Student: Which surface does this nanobody cover on its target, a streptococcal DUF1934 domain-containing protein?

The target is MQIKIYNTIQMEEQTELIEEIHDCQWTNKGDYDYLIHQNSQNEKVVIKLNHKELVMTRFSNPKSIMRFLKGNLDFAAIPTSMGVQRLVTRTKTFQLDRDSQQLHLIYDLLTDPEADRPLASYDMRIAWGD

The starting nanobody is QVQLVESGGGLVQAGGSLRLSCAASGRIFSSDEMGWFRQAPGKERESVAAIVEGLGLIHYADSVKGRFTISRDNSKNTVYLQMNSLKPEDTAVYYCAALNLLISVHRGPKYYWGQGTQVTVSS

Folding the sequences together gives this model.
Amino acid sequence: MQIKIYNTIQMEEQTELIEEIHDCQWTNKGDYDYLIHQNSQNEKVVIKLNHKELVMTRFSNPKSIMRFLKGNLDFAAIPTSMGVQRLVTRTKTFQLDRDSQQLHLIYDLLTDPEADRPLASYDMRIAWGD
Amino acid sequence: QVQLVESGGGLVQAGGSLRLSCAASGRIFSSDEMGWFRQAPGKERESVAAIVEGLGLIHYADSVKGRFTISRDNSKNTVYLQMNSLKPEDTAVYYCAALNLLISVHRGPKYYWGQGTQVTVSS
Repeated sequence: MQIKIYNTIQMEEQTELIEEIHDCQWTNKGDYDYLIHQNSQNEKVVIKLNHKELVMTRFSNPKSIMRFLKGNLDFAAIPTSMGVQRLVTRTKTFQLDRDSQQLHLIYDLLTDPEADRPLASYDMRIAWGD
Repeated sequence: QVQLVESGGGLVQAGGSLRLSCAASGRIFSSDEMGWFRQAPGKERESVAAIVEGLGLIHYADSVKGRFTISRDNSKNTVYLQMNSLKPEDTAVYYCAALNLLISVHRGPKYYWGQGTQVTVSS
């Protein structure tokens, strides 16, 4: 089966569109769905989600973690050559449709919880199945 | 796509200075990492200096700290490495690199590399 990730990214008045399609393993345990794939760099990526939250973990060294809480703030840990940088996620839209196996996530990345301008703004759509 | 072109390398005596430039074409954001790596013959490529201007982050390898200065001119899409008090052990091919940090959060980091510029420091 496959996972498809479409991400429209706004940075510094520019728009980037990212499309990724990967083979995916899907497991449901209780209230959570787990979507497991390898990215184009052969790193394992685990997406854990339900109606309230999504946690994406990329198993790099060090790990990258992005956490999204519906209608709320959470954090991201992003590896750089200078160490792991902690940023804030601000989730504006979180819509899970389990019947169609789609998630629509609109969010910002901030330097801190009180930042006026986001570093970037995202419109991400995840679909899995087939 | 990002293309990087280095310039400013050459031959210089120990104690001298050089200024490397790296011009980027394509989309480079202030939140992207840009930096310099070097590779001496028979050695692994190593990080020299890096900057993420939009996050206010600058890093230097211990071996060059206090002698080298990285800077970035966003209006020209260019990163610079001012190399002072050069030593023979600084002799290497210097590579410019760029990393799209926020675009590649789930994809993982991917470096874009220049072709390199030779720096030779004679004793």

Tutor: Mostly strands, mixing hydrophobic and polar side chains, plus adjoining loops. Numbering is sequential along each chain, not an antibody scheme. The structures are models, so every effect on binding is a prediction, not a measurement.

Student: How does the binder mutant Ile58Leu/Arg107Asp/Gly108Gln compare with the start?

Tutor: It ranks about the same. In CDR3, Asp107 trades a salt bridge with target Glu20 for a nearby like charge, while Gln108 hydrogen-bonds to target Ser40 instead of Gln41. Position 58 stays peripheral. That bridge appears dispensable.

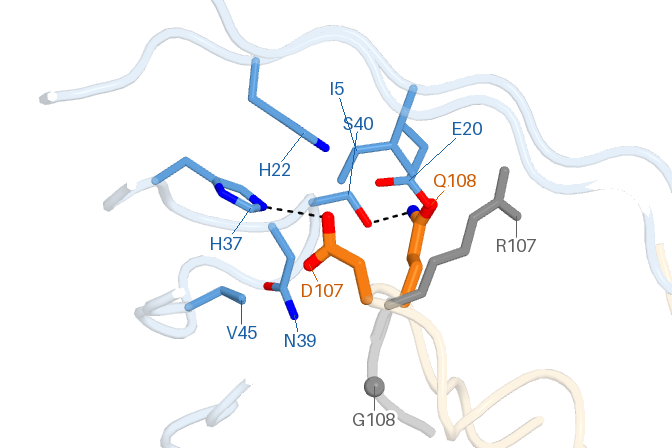
Arg107Asp/Gly108Gln near target Glu20, Asn39 and Ser40, with old side chains gray, new ones orange and target residues blue. Here and below, any dashes link polar atoms that lie close in one sampled model; some don't hold up in repeat predictions, and the text doesn't count them.

Student: What about Phe29Asn/Tyr111Ser?

Tutor: Predicted binding is essentially unchanged. In CDR1, Phe29 lies against target Met11, Glu12 and Gln14; the smaller Asn keeps only Met11. Binder Tyr111 has little contact to lose. The start remains the current lead.

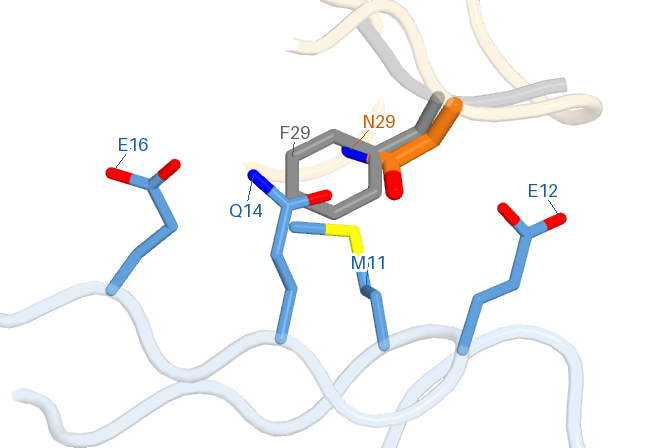
Phe29Asn beside target Met11, Glu12 and Gln14.

Student: And Phe29Leu/Glu33Ala/Pro109Gln?

Tutor: This mutant ranks worse. Leu29 keeps only target Met11, Ala33 loses the glutamate's hydrogen bonds to target Ser81, and Gln109 bonds to target Pro79 instead of Gln41. Since Asn29 tolerates a similar loss, I suspect Ala33, though nothing isolates it.

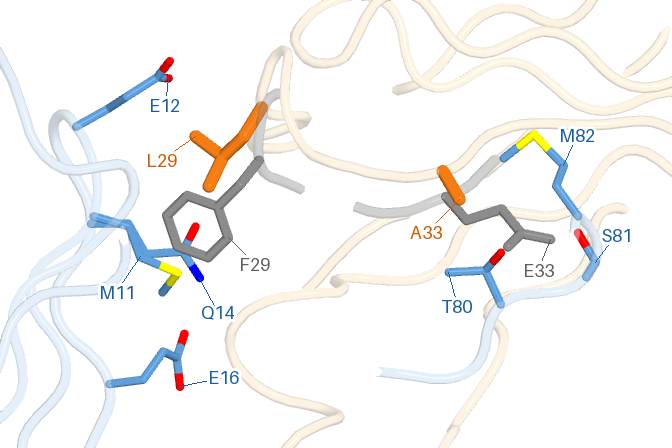
Phe29Leu/Glu33Ala with target Met11, Gln14 and Ser81.

Student: What does Gly54Val/Leu55Gly do in CDR2?

Tutor: It is predicted to destabilize the complex. Gly55 has no side chain to cover target Leu119, and Val54 only grazes target Gln85 and Thr111. Lost hydrophobic packing is a plausible cause.

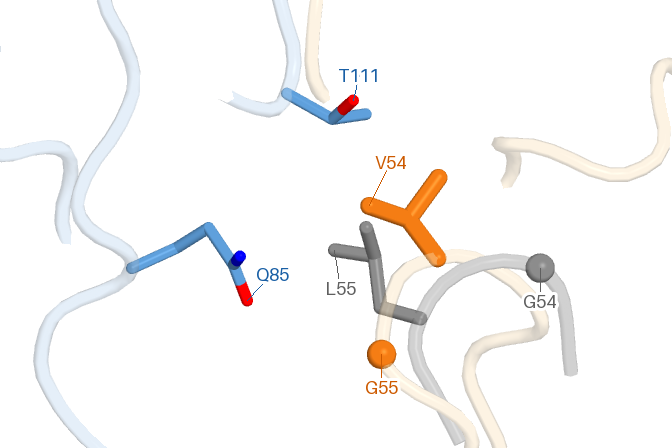
Gly54Val/Leu55Gly near target Gln85 and Thr111, with the old binder laid onto the new pose.

Student: How about Phe29His/Leu102Asp?

Tutor: Predicted binding is weaker. His29 adds a hydrogen bond to target Gln14, but Asp102 loses leucine's packing on target Met11 and Leu119 and its backbone bond to Tyr122. A charge probably suits that hydrophobic patch poorly.

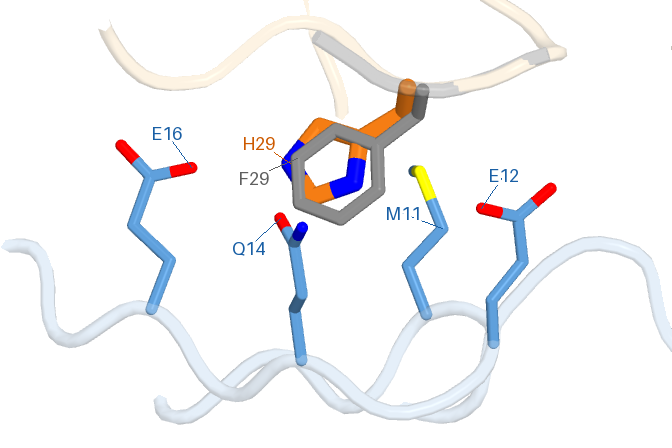
Phe29His beside target Met11, Glu12 and Gln14.

Student: And Gly54Ala/Leu102Ser?

Tutor: It ranks level with the current lead. Ser102 lets go of target Leu119 but retains Met11 and the backbone bond to Tyr122, while Ala54 stays marginal. Binder Ser31 and Leu55 gain packing, which may compensate.

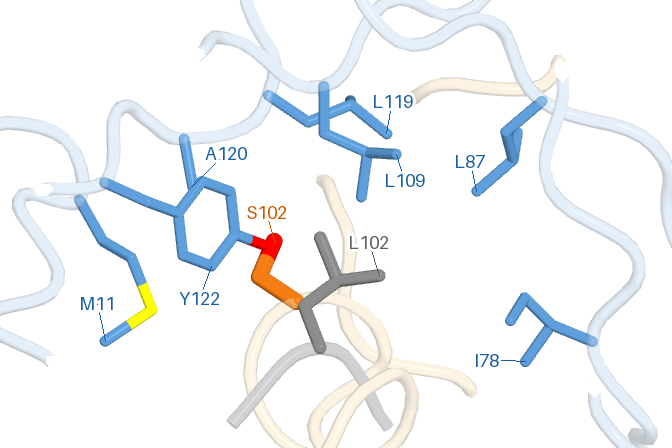
Leu102Ser among target Met11, Leu119 and Tyr122.

Student: What happens with Ser30Tyr/Ser31Tyr/Gly108Ala?

Tutor: The mutant ranks worse. Tyr30 forfeits serine's hydrogen bonds to target Glu12, and Ala108 rests against target Gln41 without glycine's backbone bond. Tyr31 reaches target Leu119, apparently not enough to offset the losses.

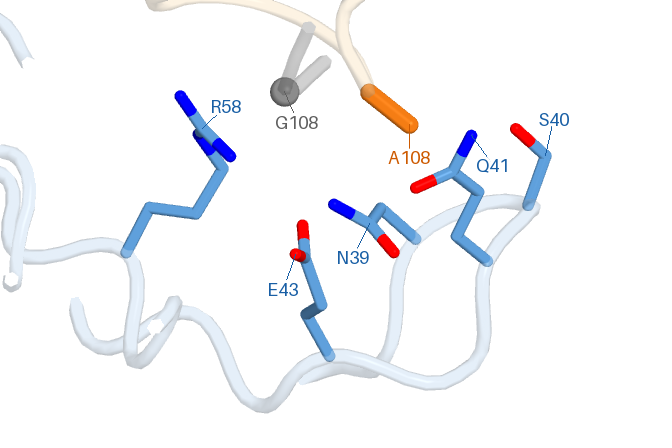
Gly108Ala near target Ser40, Gln41 and Arg58.

Student: And Leu57Arg/Arg107Thr?

Tutor: Predicted binding holds steady. Arg57 exchanges packing on target Met82 and Gln85 for hydrogen bonds to Gln85 and the Arg86 backbone. Thr107 drops the salt bridge to target Glu20 but bonds through its backbone to Gln41. The start is still the current lead.

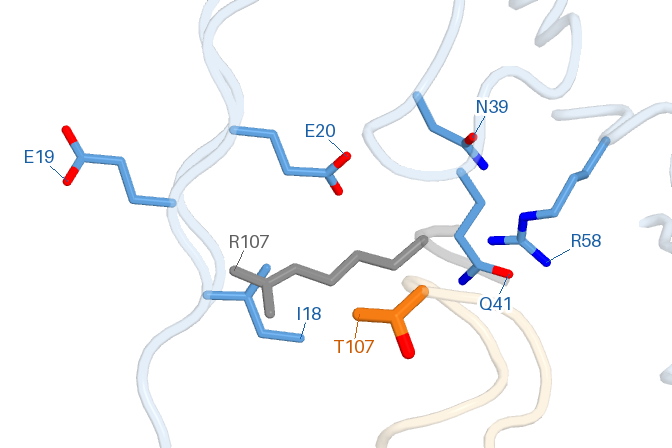
Arg107Thr near target Ile18, Glu20 and Gln41.

Student: How does Gly54Ala/Ile103Arg fare?

Tutor: It is predicted to stabilize the complex and becomes the current lead. Ile103 only skims the target, whereas Arg103 forms a salt bridge with target Glu16. Ala54 still makes little contact, so the charge pair is the likelier explanation, though it is not tested alone.

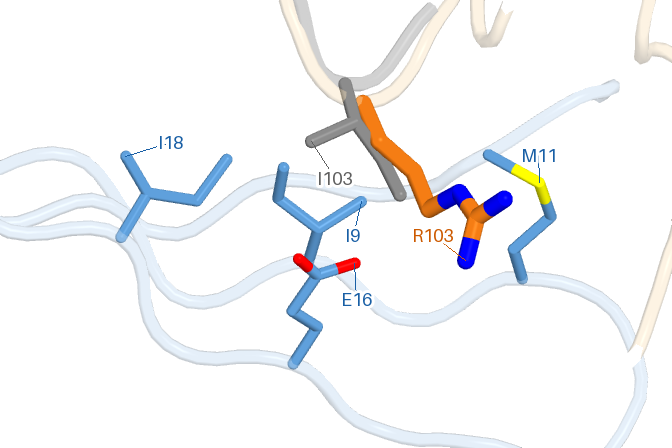
Ile103Arg beside target Met11, Glu16 and Ile18.

Student: On that background, what about Ala50Tyr/Leu57Asn/Arg107Gly?

Tutor: Predicted binding is weaker. Tyr50 extends from target Met82 to Ser81 and Asn57 hydrogen-bonds to target Gln85, but Gly107 gives up packing on target Ile18 and Glu20 and the backbone bond to Gln41. Glycine may leave CDR3 too flexible.

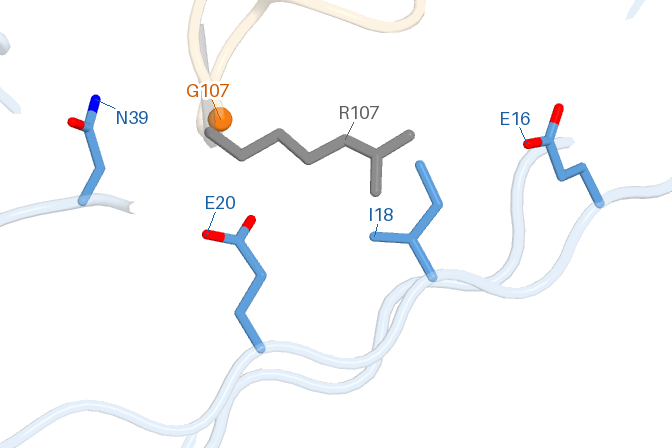
Arg107Gly near target Ile18, Glu20 and Asn39.

Student: And Ala54Leu/Leu102Thr?

Tutor: This ranks worse than the current lead. Leu54 gains packing on target Leu119, while Thr102 swaps target Leu109 for Ala120, keeping Leu119 and the Tyr122 bond. These contacts don't clearly explain the decline.

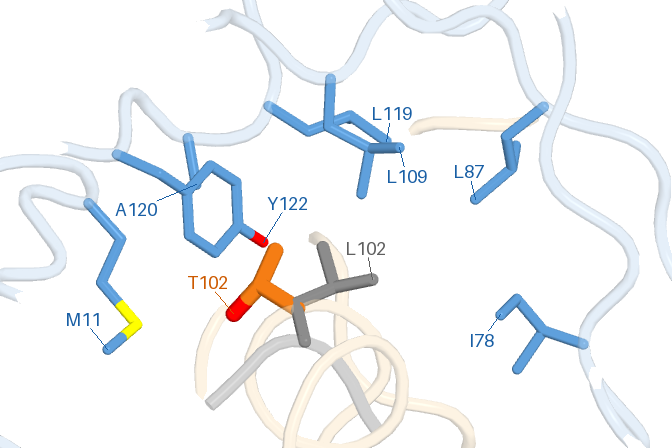
Leu102Thr among target Leu109, Leu119, Ala120 and Tyr122.

Student: What does Leu102Ile/Arg107Ile give?

Tutor: Stronger predicted binding, so both replacements are carried forward. Ile102 leaves target Leu109 but nestles against Met11, Leu119, Ala120 and Tyr122, with its backbone bond intact. Ile107 keeps target Ile18 and Gln41 while releasing Glu20. A snugger hydrophobic fit may help, but credit belongs to the pair.

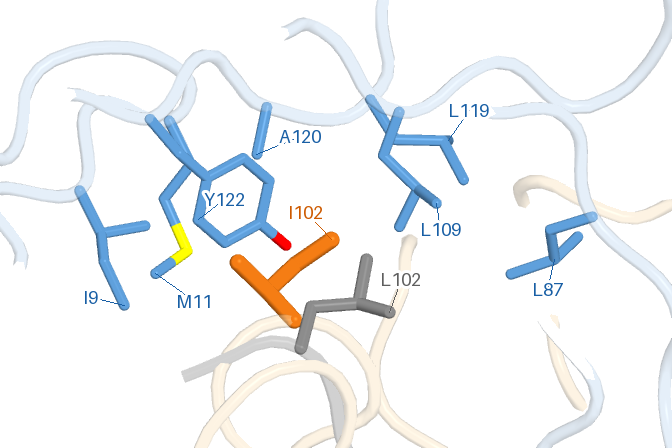
Leu102Ile among target Met11, Leu119, Ala120 and Tyr122.

Student: And Val105Pro/Ile107Thr/Tyr111Arg?

Tutor: It ranks better and takes over as the current lead. Pro105 keeps target Met66 and the backbone bond to Arg58, gaining Met56 but leaving Ile78, Leu109 and Tyr122. Thr107 retains only the bond to target Gln41, and Arg111 loses tyrosine's bond to target Ser81. The contacts offer no simple explanation; proline may stiffen the loop helpfully.

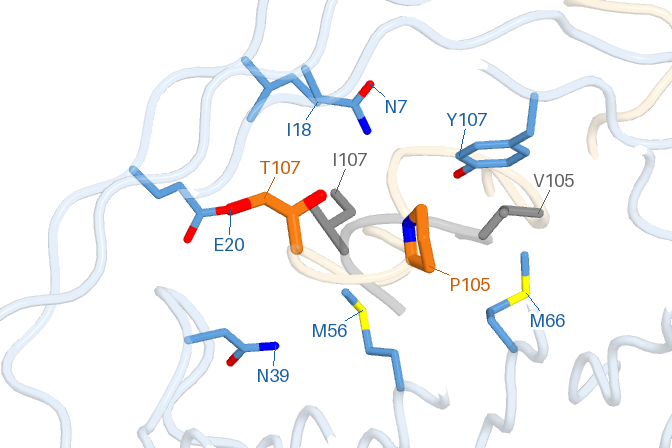
Val105Pro/Ile107Thr near target Ile18, Met56 and Met66.

Student: How about His59Leu/Pro109Gln?

Tutor: The pair is predicted to stabilize the complex, and both are kept. Leu59 lies against target Met82 as histidine does, but is more hydrophobic. Gln109 preserves the backbone bond to target Gln41 and adds packing and a hydrogen bond at Pro79. Its presence in an earlier, worse-ranked mutant suggests that context matters.

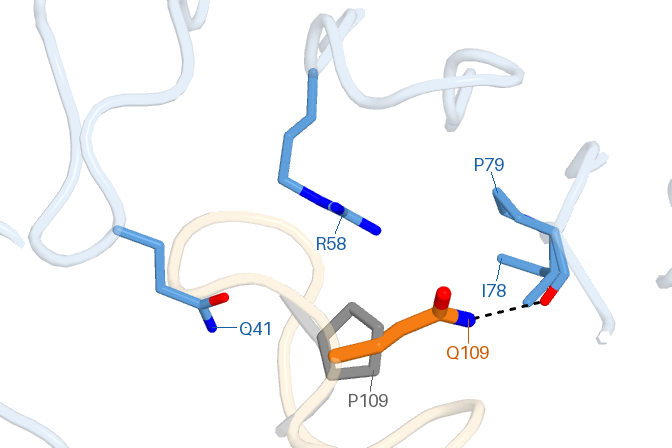
Pro109Gln near target Gln41, Ile78 and Pro79.

Student: And Phe29Leu/Glu33Pro?

Tutor: It ranks far worse. No reliable bound arrangement emerges, so new contacts cannot be read. Proline cannot reproduce glutamate's hydrogen bonds to target Ser81 and may distort CDR1, but Leu29 could contribute too.

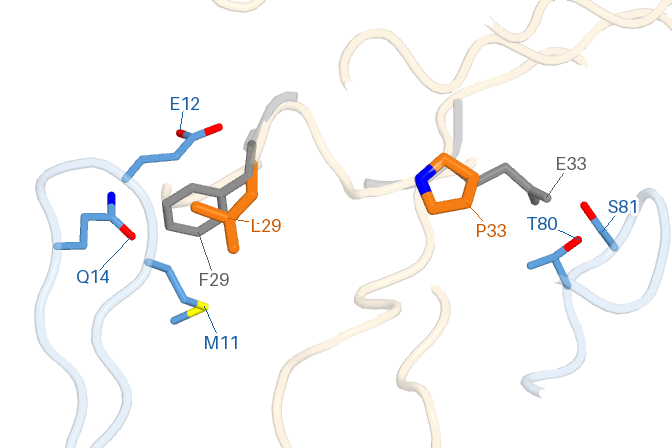
Phe29Leu/Glu33Pro with target Met11, Gln14 and Ser81.

Student: Which design is best overall?

Tutor: The one carrying Gly54Ala/His59Leu/Leu102Ile/Ile103Arg/Val105Pro/Arg107Thr/Pro109Gln/Tyr111Arg. It ranks far better than the start, with a confidently modeled interface.

Its sequence is QVQLVESGGGLVQAGGSLRLSCAASGRIFSSDEMGWFRQAPGKERESVAAIVEALGLILYADSVKGRFTISRDNSKNTVYLQMNSLKPEDTAVYYCAALNLIRSPHTGQKRYWGQGTQVTVSS

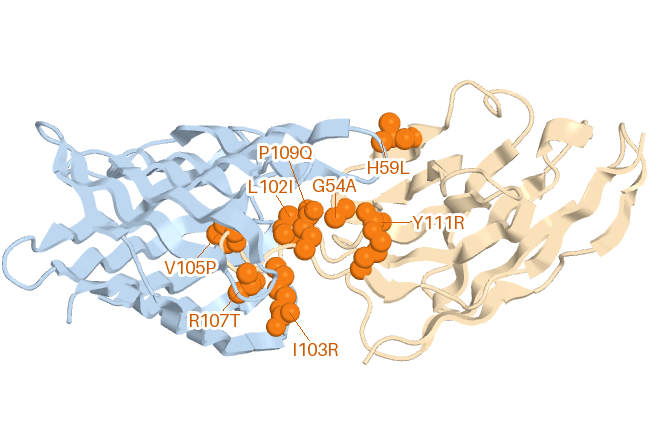
The whole final complex, with the target pale blue, the binder pale orange and side chains differing from the start as orange spheres.

Student: So what does this target want from a binder?

Tutor: The predictions favor hydrophobic side chains over its nonpolar patches: binder Ile102 on target Met11, Leu109 and Leu119, Leu55 on Leu87 and Leu119, Pro105 on Met56 and Met66, and Leu59 on Met82. They favor polar partners around these: binder Arg103 for target Glu16, Glu33 for Ser81, Ser30 for Glu12 and Gln109 for Pro79. CDR3's backbone bonds to target Tyr122, Arg58 and Gln41 are worth preserving, whereas binder position 107 needs no positive charge.

They argue against removing Glu33, aspartate at 102, glycine at 55 or 107, and bulk at 30 or 54. Each warning comes from combined replacements, so the individual blame remains an inference.